# Interface edits in a minibinder against a Photobacterium DUF3316 domain-containing protein

The target was a DUF3316 domain-containing protein from Photobacterium.

Target sequence: MKKIFLATLIFLFSSSIFAQNIGNNSDRLGDKQLKTAVMQDKSAAVVAGNNIRDNLDTLNSLELSKKLNIWRNTYNSTKLKNTSMTIDELYAQNGTVSYQAIVNVRYQYTVRESNK

Starting binder sequence: SLAALIELLKEFAKNAHDPKLLEYYKERALRKFDEVIREGVSEEVRQRARDFRERVREIAEDIRDPKERGMEMHYFLEIAIYDLEQYLQ

Predicted structure:
């Protein structure tokens, strides 16, 4: 009886299933709107919207993820791609006009693909 | 309750780097998520709890390297805590 044959066969399969994560990373692109308060002064809305954009440029990946509500991402993977801004005019029933800046945020992050 | 879940997740985040404590806090967090899923004040809160519960399980079970698992768990928990705290306001 040859015990050596059994040990050899077991050896051939052992290296591929250890210490591996199941799955691969993949990139995602996203968009989100961040809105200012509604303001009576258009220039105040513009300044507030640009303050949002300036703030986003200072955030690290974790802070970006919190701000943009991204939670499926791998650590430190969230990146700001660009921002743009529009100003909405809001007409009240009494005819008064107010303003709100809308900051459109484009971002990227990575997710771990899990396969079982 | 939601407040109790958030406090537990804060303790978890502080300790996710230690593999033994990660397992301990994972088990407790999954149970507390289940309480919020059953008893949450709104469907929105219940759905966030379901999503975040699944994410905790994924990180704990799919990442075998303890250092990477701890970093991924800490990162996620910081985001989840921030998100859930918005519902207490």
């Amino acid at each position: 009886m040859k015990k050596i044959f059994l040990a050899t066969l077991i050896f051939l399969f052992s290296s591929s299933i250890f210490a591996q994560n199941i799955g691969n990373n993949s990139d995602r692109l996203g968009d989100k709107q961040l809105k200012t308060a509604v303001m009576q002064d258009k220039s105040a809305a513009v300044v507030a919207g640009n303050n949002i954009r300036d703030n986003l440029d200072t955030l690290n990946s974790l802070e970006l993820s919190k701000k943009l509500n991204i939670w499926r991402n791998t650590y430190n993977s969230t990146k700001l791609k660009n921002t743009s801004m529009t100003i909405d005019e809001l007409y009240a029933q009494n005819g008064t006009v107010s303003y709100q800046a809308i900051v459109n945020v484009r971002y990227q992050y990575t997710v771990r693909e899990s396969n079982k | 309750s939601l407040a109790a879940l958030i406090e537990l997740l804060k303790e978890f985040a502080k300790n996710a780097h230690d593999p033994k404590l990660l397992e301990y806090y994972k088990e407790r967090a999954l149970r507390k998520f289940d309480e919020v899923i059953r008893e949450g004040v709104s469907e929105e809160v219940r759905q966030r709890a379901r999503d975040f519960r699944e994410r905790v399980r994924e990180i704990a079970e799919d990442i075998r390297d303890p250092k990477e698992r701890g970093m991924e768990m800490h990162y996620f928990l910081e985001i989840a805590i921030y998100d859930l705290e918005q519902y207490l306001q």

All structures and outcomes described here came from computational prediction, not from measurement.

(1) Predicted affinity after F76→V/E78→D was greatly reduced. In helix 4 of the binder, F76 had rested against target W71, while E78 had contacted target L62 and formed a salt bridge with target K66. The variant could not be placed reliably on the target. Both edits shortened interface side chains and may have left them out of reach, but their effects could not be separated. The starting design remained the parent sequence.

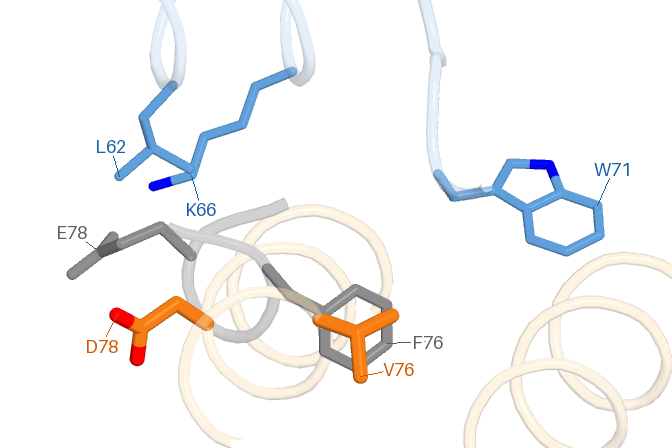
F76→V/E78→D near target L62, K66 and W71, with old side chains in gray, new ones in orange and target residues in blue. Each close-up shows one of several predicted models, with close polar atoms joined by dashes; only those that persist from model to model count as bonds in the text.

(2) The binder was altered by E78→F, and its modelled grip loosened sharply. No dependable binding mode emerged, and the edit was discarded. Phenylalanine could in principle pack against target L62, but it is bulkier than glutamate and cannot form a salt bridge with target K66.

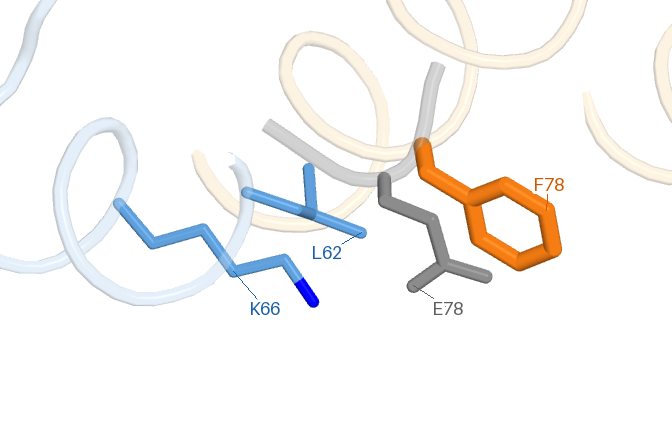
E78→F beside target L62 and K66.

(3) For predicted binding, R64→N/E78→Y was strongly detrimental. Binder R64 lay in a loop with no persistent target contact, whereas the edit at E78 again put a ring in place of the acid facing target K66. The bound arrangement became uncertain, and neither edit was kept. The resemblance to variant 2 pointed to position 78, although a contribution from R64→N could not be excluded.

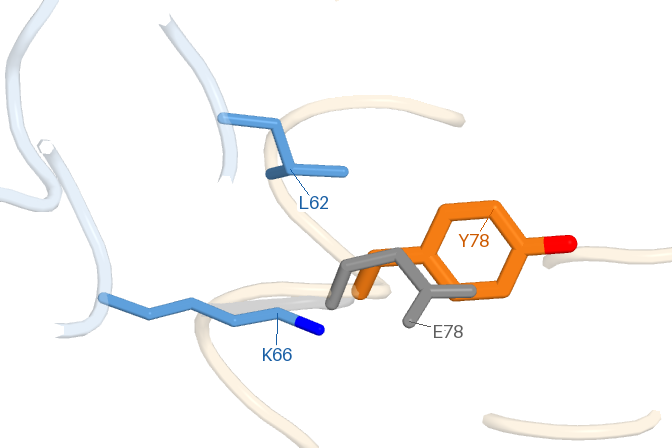
E78→Y beside target L62 and K66.

(4) The affinity computed for Y75→R trailed far behind that of the parent sequence. Binder Y75, in helix 4, had hydrogen-bonded to target S61, including its backbone, and to target S65 and N73, while nestling against target L62, Y75 and N76. Arginine can donate hydrogen bonds, but probably could not reproduce the fit of a rigid ring tipped with a hydroxyl. The variant had no well-defined position on the target and was dropped.

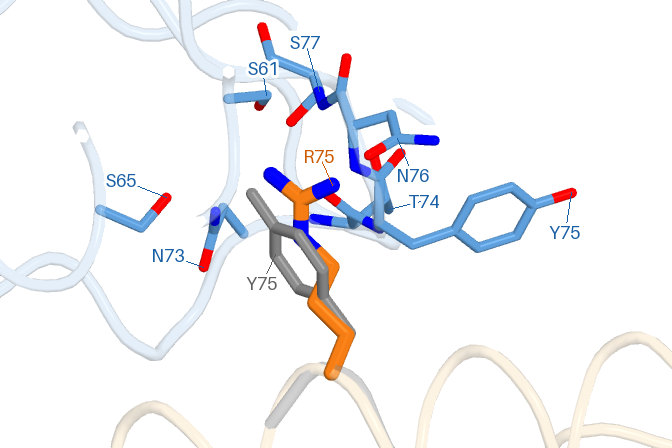
Y75→R, laid onto the earlier design's pose, among target S61, S65, N73, T74, Y75, N76 and S77.

(5) Once I79→K/Y82→W was introduced, the design was predicted to bind much more weakly. In binder helix 4, I79 had sat among target L62, S65, I70 and W71, and Y82 had lain against target K66. Burying a charged lysine in that largely nonpolar patch was a plausible cause, but no trustworthy complex was obtained and the tryptophan may also have contributed. The parent sequence was retained.

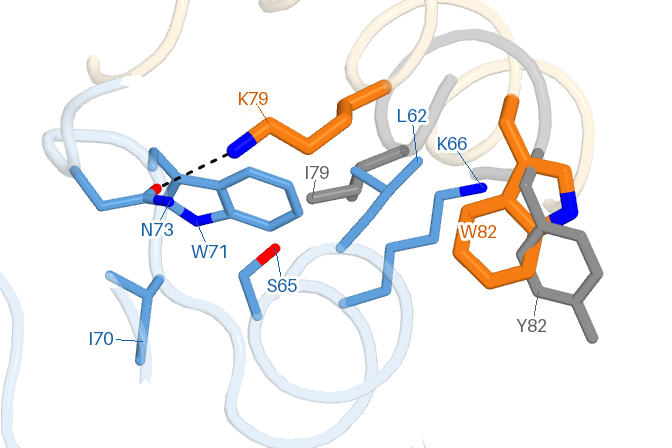
I79→K/Y82→W with target L62, S65, K66, I70, W71 and N73.

(6) Y82→W alone appeared detrimental to modelled binding and was not kept. Tryptophan lay against target K66 just as tyrosine had, so the contacts did not explain the decline. The loss was smaller than in variant 5, suggesting that I79→K had done additional harm there.

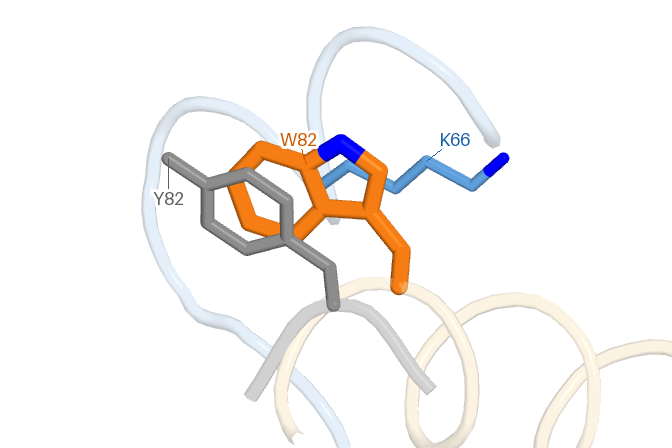
Y82→W next to target K66.

(7) Expected affinity after R38→E was essentially unchanged. Neither side chain at this position in binder helix 2 made lasting contact with the target, which probably explained why reversing the charge mattered little. The parent sequence kept R38.

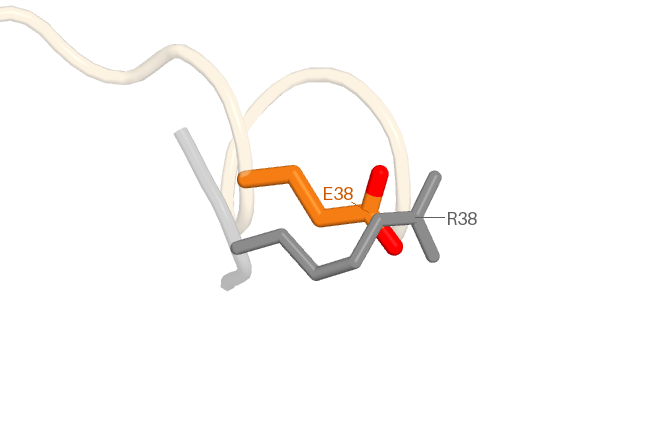
R38→E, with no target residue close enough to be drawn.

(8) The binder was altered by R57→L/E72→N, and its predicted grip tightened. Binder position 57, in helix 3, had no regular target partner before or after. In helix 4, E72 had contacted target T74 and Y75 and hydrogen-bonded to the backbone of the latter. N72 kept that bond and the packing against target Y75, but no longer contacted T74. A short neutral amide may be less costly to bury than a carboxylate, although neither edit was tested alone. Both entered the parent sequence.

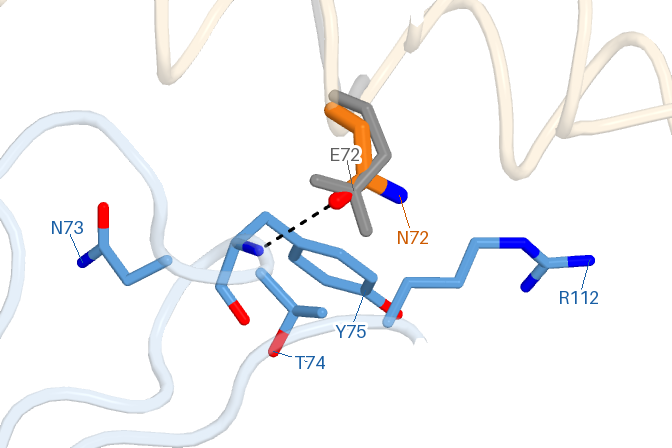
E72→N with target N73, T74, Y75 and R112.

(9) In terms of computed binding, F76→Y was highly detrimental. Binder F76 had packed against target W71, and adding just a hydroxyl left the variant without a reliable docking position. The site may have offered that polar group neither room nor a hydrogen-bonding partner. Phenylalanine was retained.

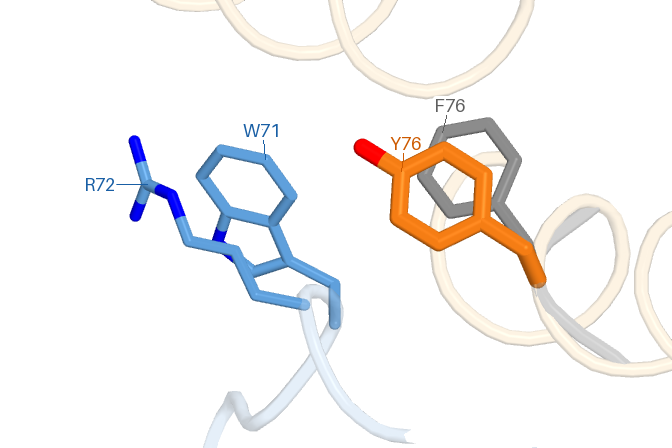
F76→Y, laid onto the earlier design's pose, near target W71 and R72.

(10) The affinity predicted for D62→E roughly equalled that of the parent sequence. This binder loop residue kept its backbone hydrogen bond with target R112, and the longer glutamate added a hydrogen bond to target S114. Competition from water may have made the extra bond worth little. The edit was not carried forward.

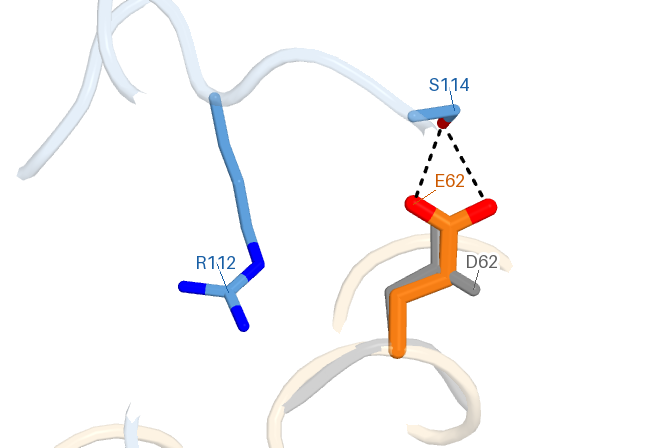
D62→E near target R112 and S114, with the old binder laid onto the new pose.

(11) With D51→F introduced, the design became a far weaker binder in the prediction. Binder D51, in helix 3, had bordered target W71. An aromatic ring might seem a natural partner for tryptophan, but no credible complex resulted, perhaps because it crowded a site already occupied by binder F52, R55, F76 and I79. The edit was rejected.

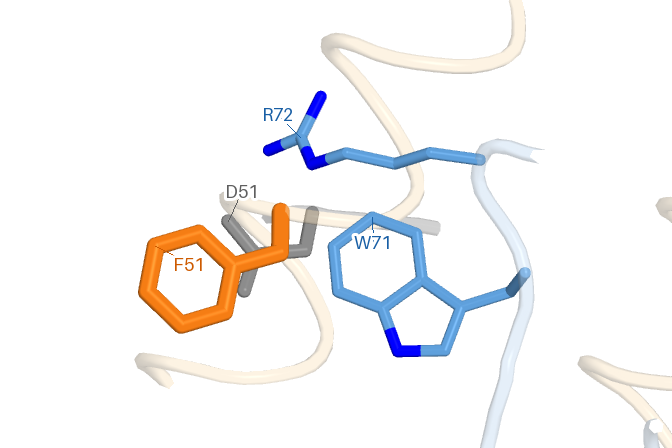
D51→F beside target W71 and R72.

(12) R48→E appeared inconsequential for predicted binding. Binder R48, in helix 3, had hydrogen-bonded to target N69 in the starting design, but in the current parent it only grazed target N69 and W71. Glutamate made no consistent contact, so little seemed to depend on that marginal interaction. The parent sequence stayed as it was.

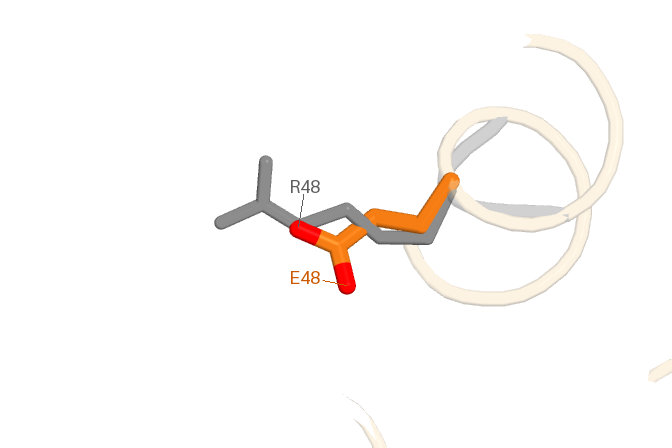
R48→E, with the old binder laid onto the new pose and no target residue near enough to be drawn.

(13) Modelled affinity after D83→L was improved. In binder helix 4, D83 had only brushed target N69, whereas L83 made light contact with target K66, N69 and W71. Such faint contacts did not fully account for the gain. Removing a charge beside the nonpolar patch may have helped, as may leucine's greater preference for helices. The edit joined the parent sequence.

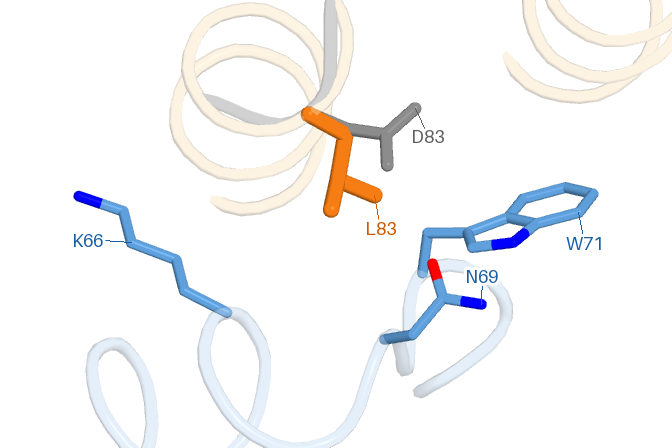
D83→L near target K66, N69 and W71, with the old binder laid onto the new pose.

(14) The binder was altered by M71→R, and its computed grip stayed about as it was. Both residues, in binder helix 4, leaned against target Y75, suggesting that the long arginine side chain could stand in for methionine. The edit was not adopted.

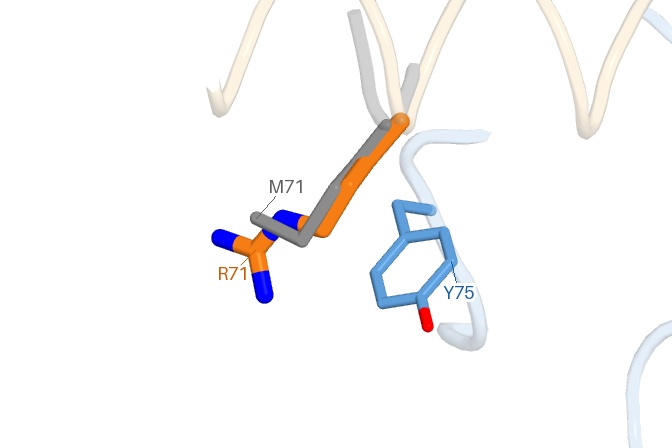
M71→R next to target Y75.

(15) As far as predicted binding went, E78→D was detrimental. In this parent, binder E78 contacted target L62 without the original salt bridge, and aspartate preserved that contact. Elsewhere, however, binder N72 lost its packing against target Y75, and binder Y75 lost its hydrogen bond to the backbone of target S61. Because the charge was conserved, side-chain length or helix stability probably mattered in seating helix 4. Glutamate was kept.

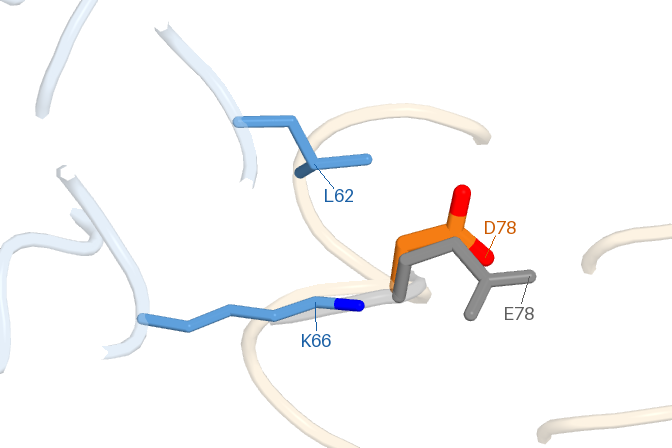
E78→D beside target L62 and K66.

(16) The affinity expected from E23→F exceeded that of the parent sequence. Neither residue at this position in binder helix 2 engaged the target consistently, but contacts shifted elsewhere. Binder D62 exchanged its backbone hydrogen bond with target R112 for a salt bridge, and binder R64 replaced I63 in packing against R112, bringing like charges close together. Binder N72 also stopped packing against target Y75. The effect was presumably indirect, and these mixed changes did not establish its cause. The edit was kept.

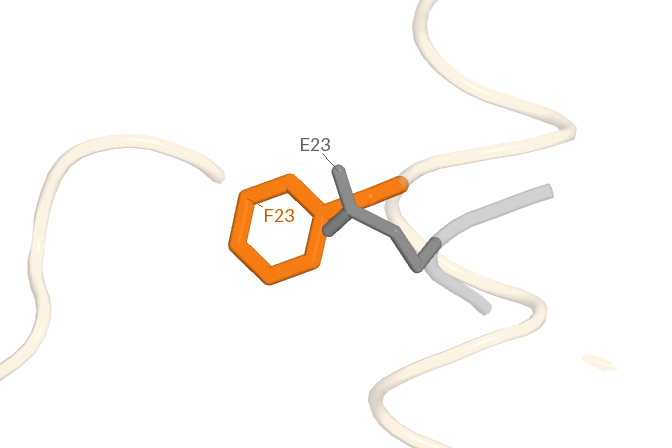
E23→F, with no target residue close enough to be drawn.

Variant 16 was the best design overall. It carried E23→F/R57→L/E72→N/D83→L, had a confidently modelled interface and was predicted to bind far better than the starting design.

Final binder sequence: SLAALIELLKEFAKNAHDPKLLFYYKERALRKFDEVIREGVSEEVRQRARDFRERVLEIAEDIRDPKERGMNMHYFLEIAIYLLEQYLQ

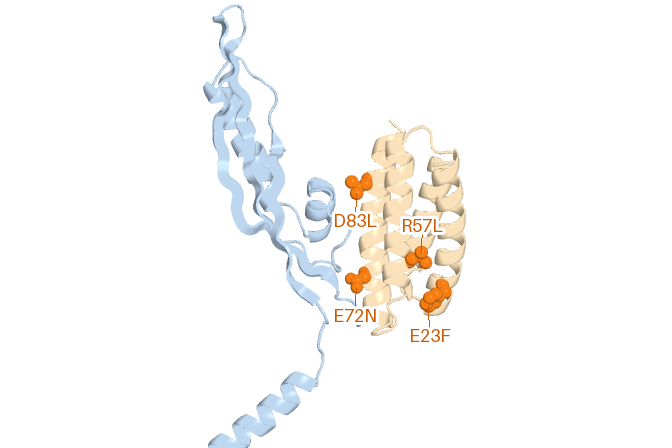
The whole final complex, with the target in pale blue, the binder in pale orange and side chains that differ from the start as orange spheres.

The predictions favored a binder whose helices 3 and 4 covered the target's helix and loop from S61 to N76. At the centre were binder Y75, combining ring packing with hydrogen bonds, and nonpolar F76 and I79, which surrounded target W71 together with binder D51, F52 and R55. Binder R55 and N72 supplied hydrogen bonds to the target loop's backbone, and acidic D62 and E68 paired with target R112, although F52, R55 and E68 were never varied. Glutamate was preferred at binder position 78, facing target L62, and tyrosine at 82, facing target K66.

The predictions disfavored arginine at binder position 75, an added hydroxyl at 76, a ring at 51, a ring or shorter acid at 78, tryptophan at 82 and probably a charge at 79. Binder positions 38, 48, 62 and 71 tolerated the edits tried. Overall, they favored leaving the central side chains intact and editing around them, with leucine at 83, asparagine at 72 together with leucine at 57, and phenylalanine at 23, outside the contact surface.